# Fitting a minibinder to the RRM domain of a spliceosomal protein

Let's begin with a phenylalanine in a loop, its aromatic ring available to any helix that lies alongside. It belongs to our target, the RRM domain of U2 small nuclear ribonucleoprotein B'' from Dictyostelium discoideum.

Here is the target: KTLFVENLPDKCDSMMLSMLFSQFQGFKEVHMVESKKGIAFIEFEDEIKSGFAMTNLQHFKVTPEKPMVVSFAAQ

And here is the starting minibinder, 92 residues long: GATIEEARRVWERARKKIRDPFFLSHFDRAQSAAERRYRAVEPSEEVKRALDELVEALKEVANAEGGASPAQPQKLGIAYAFLNFSLLMQAQ

Structure prediction before any mutation:
């Protein structure tokens, strides 16, 4: 139920990701780690809703240069 | 360029080609949200481009023969996400 997002531009912050992922049912929150550049974790209510968001946002371009890569987070 | 009213008209045609209820529900909400947000702002050039891309994606689905393929709904998902994201960013 948590998505792992990578290949994010440096200026992409948690607010921008929240605006993007909140368009999807079941979105809960964004977690970014200050020491890890270009990645984020996105929590959803369940795996079905997270999977739907992953499908619909795969390779989304927050900037034209960097399509984001979305996968299910490992435990 | 494309108008938000045109996007609504083409969405009504495109939805008839989509069978997956998760996609239908999501796109219907995405279209309604885009209409509300678009009317609340003076659209930037980026929003206008996003709307053009959305209408193009909607026409591809609406004009598909034999029903929508799985790949077409995902392309439409990206287009709706981009338009609504652009509108939200402009409203900041």
């Amino acid at each position: 139920k948590t998505l792992f997002v990578e290949n994010l531009p440096d200026k992409c912050d948690s607010m921008m990701l929240s605006m993007l992922f909140s368009q999807f049912q079941g979105f809960k929150e964004v977690h970014m780690v200050e020491s890890k550049k270009g990645i984020a974790f996105i929590e959803f209510e369940d795996e079905i809703k997270s999977g739907f968001a992953m499908t619909n946002l795969q390779h989304f371009k927050v900037t034209p240069e960097k399509p984001m890569v979305v996968s299910f987070a490992a435990q | 360029g494309a108008t938000i009213e045109e996007a609504r008209r083409v969405w009504e045609r495109a939805r008839k080609k989509i069978r997956d209820p998760f996609f239908l529900s999501h796109f219907d909400r995405a279209q309604s949200a885009a209409e509300r947000r678009y009317r609340a702002v003076e659209p930037s050039e980026e929003v206008k481009r996003a709307l053009d891309e959305l209408v193009e994606a909607l026409k591809e689905v609406a004009n598909a023969e034999g029903g929508a393929s799985p790949a077409q709904p995902q392309k439409l998902g990206i287009a709706y996400a981009f338009l609504n994201f652009s509108l939200l960013m402009q409203a900041q």

Every structure and effect we discuss is predicted, and none comes from a measurement.

That loop residue is target Phe60, and Ala81, Phe82 and Phe85 of the binder's fourth helix gather around it. Further along, the binder reaches target Met16 and Met19, while its second helix sets Phe22, Phe23 and His26 against target Phe52. Each step edits the best design so far, which we call the template, and is judged against it.

## The target's aromatic rings

In step 1, we change binder His26 to Gln, in the second helix, and the calculation strongly disfavors it. The histidine rests against target Phe24 and Phe52, but with glutamine, no reliable arrangement of the complex emerges. Glutamine offers similar hydrogen bonding without a ring, so the ring's shape may be what matters. We keep histidine.

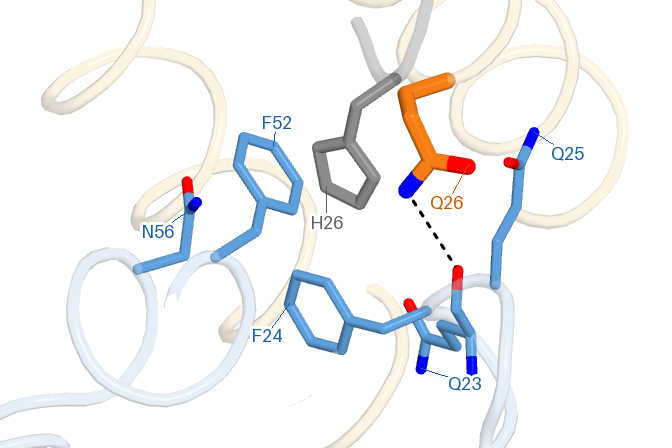
Binder His26 to Gln near target Phe24 and Phe52, with the old side chain in gray, the new one in orange and target residues in blue. Throughout, dashed lines are the polar contacts of just the one model drawn; the text goes by what most predictions agree on, which may be fewer bonds.

Step 2 takes binder Phe82 to Trp, in the fourth helix, and the modelled interaction gets much weaker. Phe82 lies against target Phe60, whereas the variant cannot be placed with confidence. Both side chains are aromatic, which suggests that tryptophan is too bulky here. Phe82 stays.

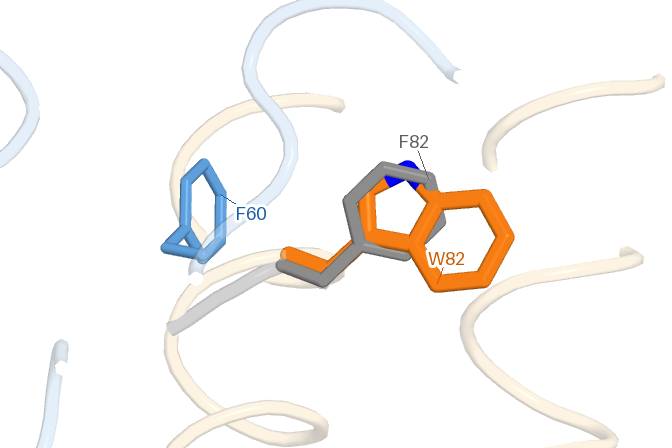
Binder Phe82 to Trp beside target Phe60, with the variant laid onto the template's pose.

Step 3, binder His26 to Trp, is far inferior by the score. We trade histidine's fit against target Phe24 and Phe52 for an uncertain pose. Simply having a ring seems insufficient, perhaps because space is limited, and the template stands.

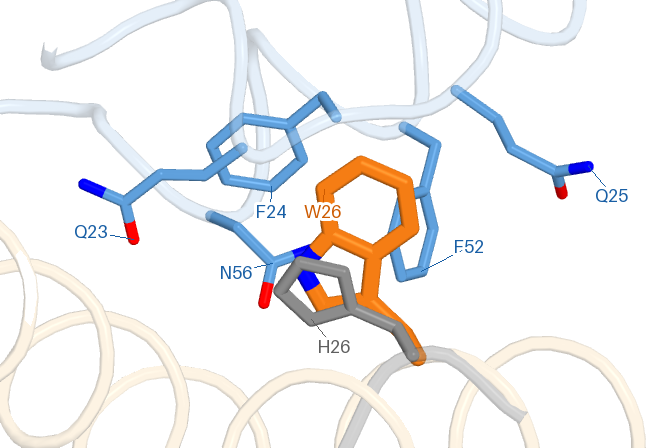
Binder His26 to Trp, overlaid on the template's pose near target Phe24 and Phe52.

## Around target Asn56 and Gln23

Step 4 changes binder Ile78 to Asn, in the fourth helix, and is predicted to boost binding. Isoleucine only grazes target Asn56, Gln58 and Phe60. Asparagine hydrogen-bonds to the backbone of Asn56 and Gln58 and settles against Phe60, and its own backbone also bonds to that of Asn56. Where a helix gives way to a loop, backbone groups are often free, and an amide can satisfy them as a hydrocarbon cannot. That likely explains the gain, and Asn78 enters the template.

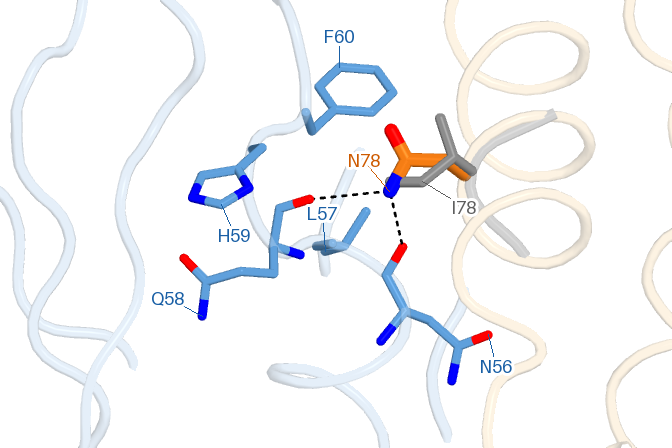
Binder Ile78 to Asn alongside target Asn56, Gln58 and Phe60.

For step 5, we take binder Asn84 to Leu on the same helix, an edit predicted to be highly deleterious. Asn84 hardly reaches target Gln23, yet the variant has no dependable pose. So faint a contact does not explain the result. We retain Asn84.

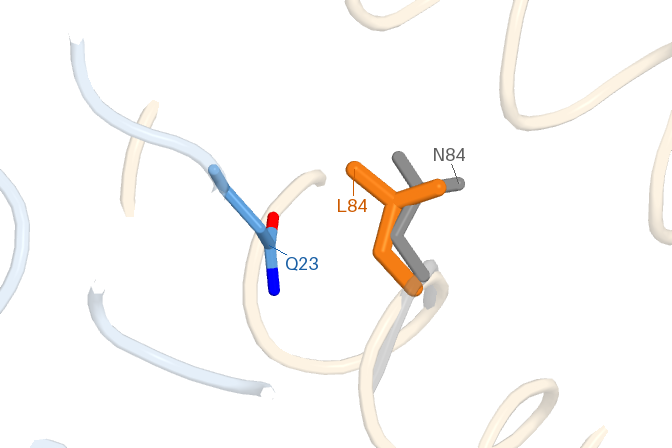
Binder Asn84 to Leu near target Gln23, superimposed on the template's pose.

With step 6, binder Gly77 to Asn, the modelled interaction weakens sharply. This fourth-helix glycine just brushes target Asn56, and replacing it leaves the binder's placement unresolved. There may be no room for the added side chain, so glycine remains.

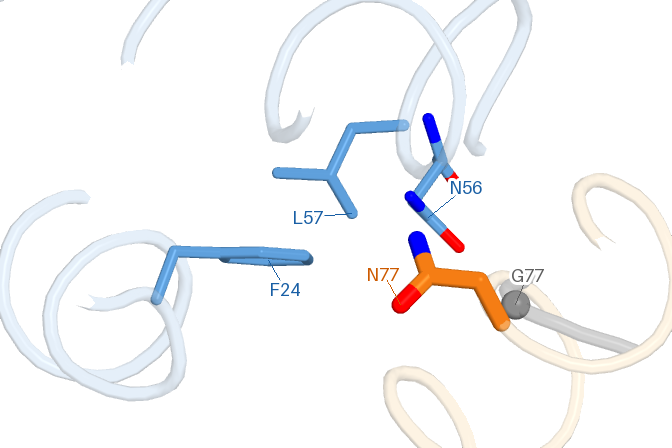
Binder Gly77 to Asn, laid onto the template's pose by target Phe24, Asn56 and Leu57.

Step 7 turns binder Asn78 to Arg and is predicted to be about neutral. Arginine keeps a hydrogen bond to the backbone of target Gln58 but gives up the contacts with Asn56 and Phe60. The bond to Gln58, which isoleucine lacks, may therefore be the useful feature. We carry on with asparagine.

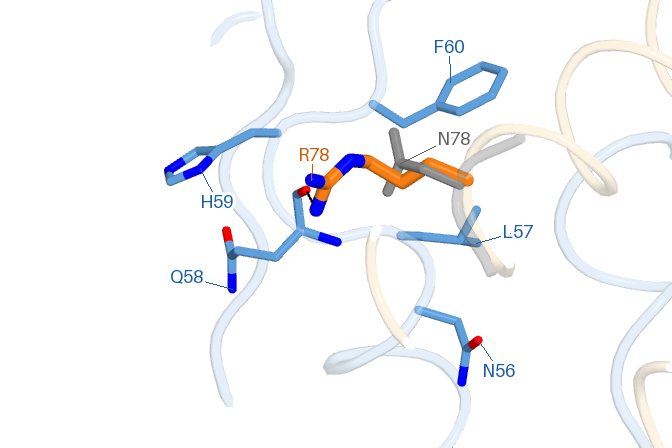
Binder Asn78 to Arg with the target stretch from Asn56 to Phe60.

In step 8, binder Arg29 to Gln, on the second helix, leaves predicted binding essentially unchanged. In this template the arginine only skims target Gln25, and glutamine makes no lasting contact. Little seems to be at stake, and Arg29 stays.

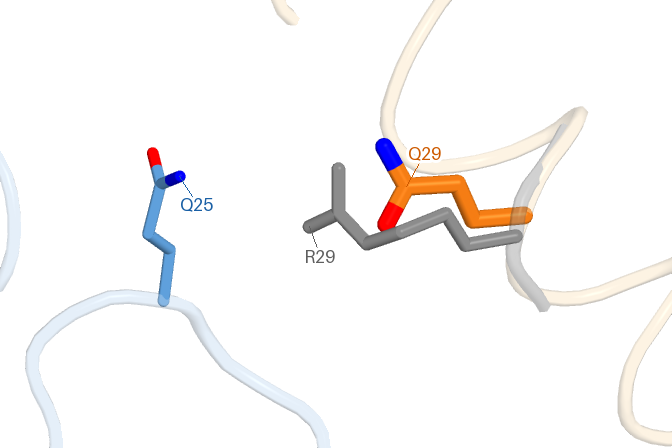
Binder Arg29 to Gln near target Gln25.

Step 9 changes binder His26 to Leu and is predicted to diminish binding greatly. You might expect a greasy side chain to suit target Phe24 and Phe52, but no trustworthy pose results. Hydrophobicity apparently cannot replace histidine's flat shape or its polar nitrogens, so we leave the template alone.

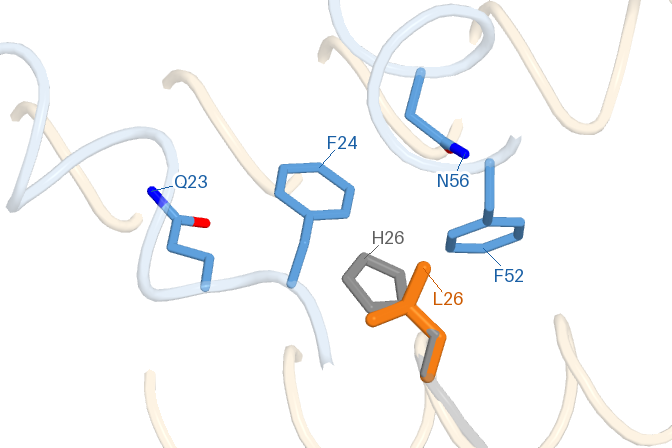
Binder His26 to Leu, placed on the template's pose beside target Phe24 and Phe52.

Step 10, binder Tyr80 to Glu in the fourth helix, is heavily disfavored by the calculation. Tyrosine makes only glancing contact with target Gln23, and with glutamate the docking becomes uncertain. The new charge or the missing ring could be responsible, but the contacts cannot tell us. Tyr80 is kept.

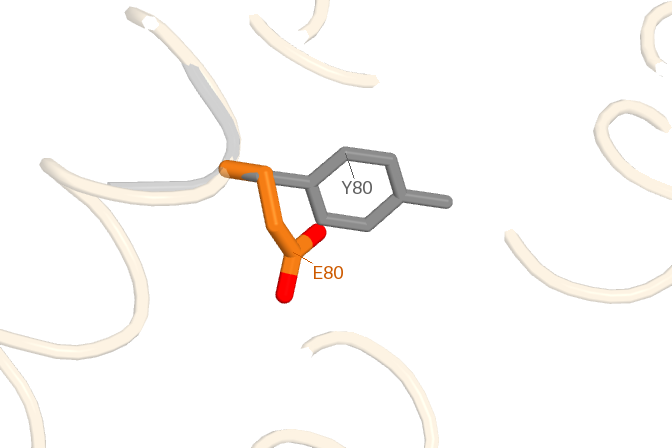
Binder Tyr80 to Glu, laid onto the template's pose, with no target residue close enough to draw.

## Target Phe52 and the methionine-rich helix

Step 11 takes binder Phe23 to Thr, in the second helix, and the modelled interaction gets stronger. Threonine still leans on target Phe52, and neighboring binder Phe22 gains contact with target Gln25. The smaller side chain may let its neighbor settle more comfortably. We carry Thr23 forward.

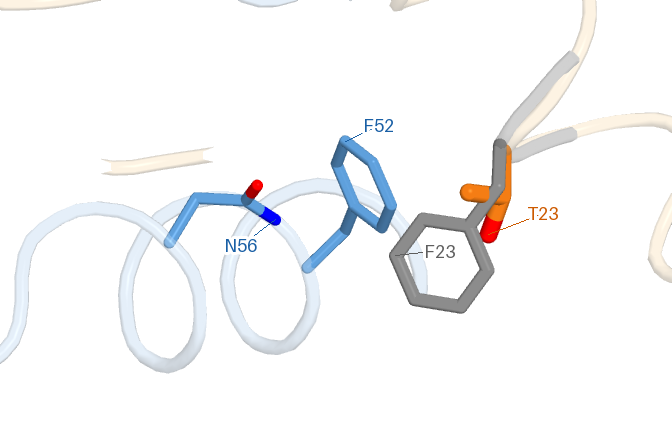
Binder Phe23 to Thr near target Phe52 and Asn56.

In step 12, binder Leu88 to Met, late in the fourth helix, is favored by the calculation. Leucine touches target Met19, while methionine reaches both Met19 and Gln23. A longer, flexible side chain plausibly spans these adjacent turns of the target helix better. Met88 joins the template.

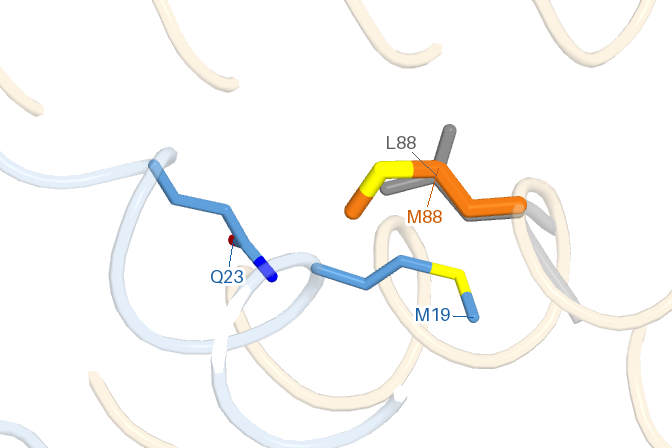
Binder Leu88 to Met with target Met19 and Gln23.

Step 13 tries binder His26 to Trp on this updated template, and predicted binding falls steeply. This time we can see a shifted pose. Tryptophan leaves target Phe24 and Phe52 for Met19, Ser22 and Gln23, hydrogen-bonding to Ser22. Binder Phe22 moves from target Phe52 to Gln23 and Phe24. Binder Gln74 meets target Asn56 but loses its hydrogen bond to the Thr55 backbone, and the backbone of binder Ala81 loses its bond to target Gln23. The new contacts seem a poor exchange for the old fit, so histidine stays.

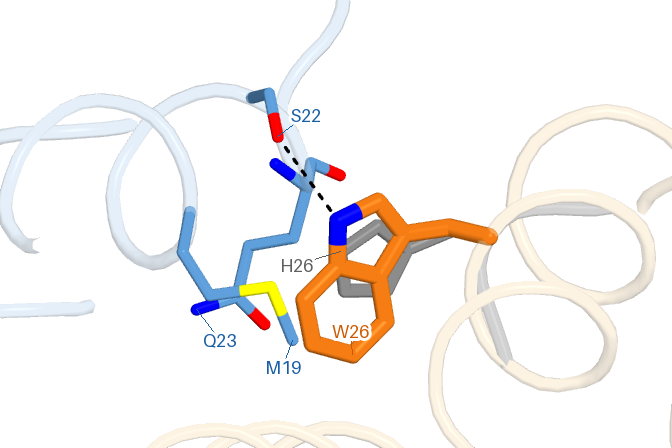
Binder His26 to Trp near target Met19, Ser22 and Gln23, with the old binder laid onto the new pose.

Step 14 combines binder His26 to Leu with Asn84 to Leu, and the pair is much inferior by the score. In the template, His26 meets target Phe24 and Phe52 and Asn84 grazes target Gln23, whereas the variant finds no convincing placement. Each edit is also disfavored alone on an earlier template, and we adopt neither.

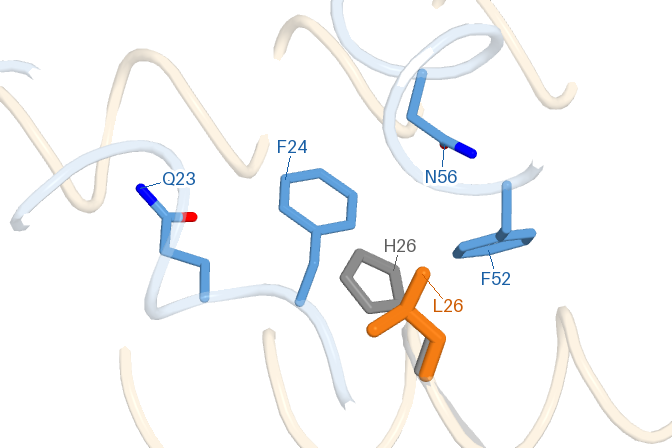
Binder His26 to Leu from the paired variant, overlaid on the template's pose near target Phe24 and Phe52.

Step 15 pairs binder Pro73 to Leu, in the fourth helix, with Gln92 to Ile, in the tail, and is predicted to be beneficial. Position 73 only brushes target Asn56 either way. Gln92 lies against target Met15 and Met19, while isoleucine scarcely reaches Met15. Binder Gln74 loses its bond to the target Thr55 backbone, and binder Thr23 regains an apparently intermittent contact with target Phe52. These contacts do not readily explain the gain. Removing proline might steady the helix, but we cannot credit either edit alone. Both enter the template.

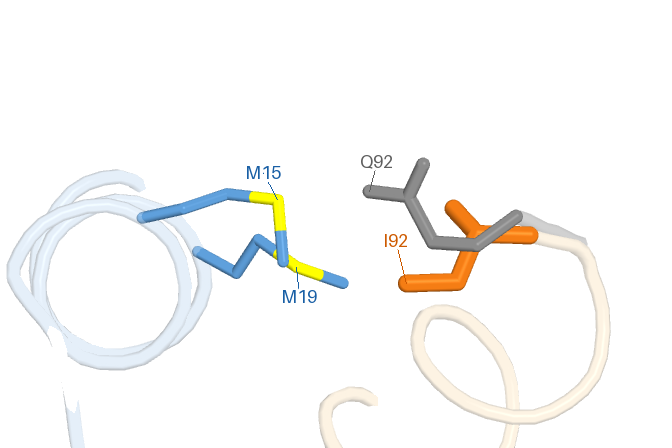
Binder Gln92 to Ile near target Met15 and Met19.

Step 16, binder Ile92 to Met, comes out about level by the score. Methionine restores packing against target Met15 and Met19, but contacts at a potentially mobile chain end may be worth little. We keep Ile92.

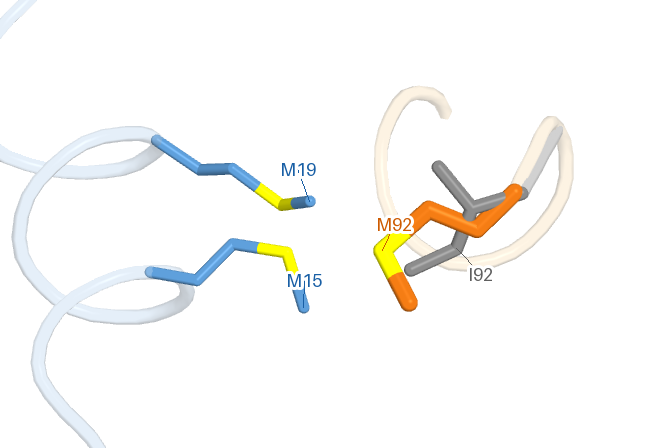
Binder Ile92 to Met beside target Met15 and Met19.

## The interface as a whole

The best design is the template from step 15, predicted to bind far better than the start. It carries Phe23 to Thr, Pro73 to Leu, Ile78 to Asn, Leu88 to Met and Gln92 to Ile.

Here is its sequence: GATIEEARRVWERARKKIRDPFTLSHFDRAQSAAERRYRAVEPSEEVKRALDELVEALKEVANAEGGASPAQLQKLGNAYAFLNFSLMMQAI

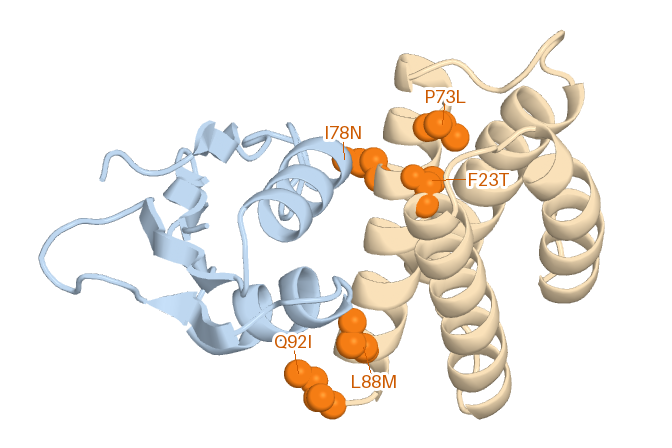
The whole final complex, with the target in pale blue, the binder in pale orange and side chains that differ from the start as orange spheres.

So what does this target want? On the binder's second helix, the predictions favor histidine at 26 against target Phe24 and Phe52, supported by Phe22 and the compact Thr23. On the fourth, they favor asparagine or arginine at 78, donating a hydrogen bond to the target backbone, and flexible methionine at 88 across target Met19 and Gln23. Binder Ala81, Phe82 and Phe85 cover target Phe60, and binder Met89 meets target Met16 and Met19, though of these binder residues only Phe82 is varied here.

Binder positions 29 and 92 appear tolerant. The predictions argue against glutamine, leucine or tryptophan at 26, a larger ring at 82, asparagine at 77, glutamate at 80 and leucine at 84, even though those last three positions hardly touch the target.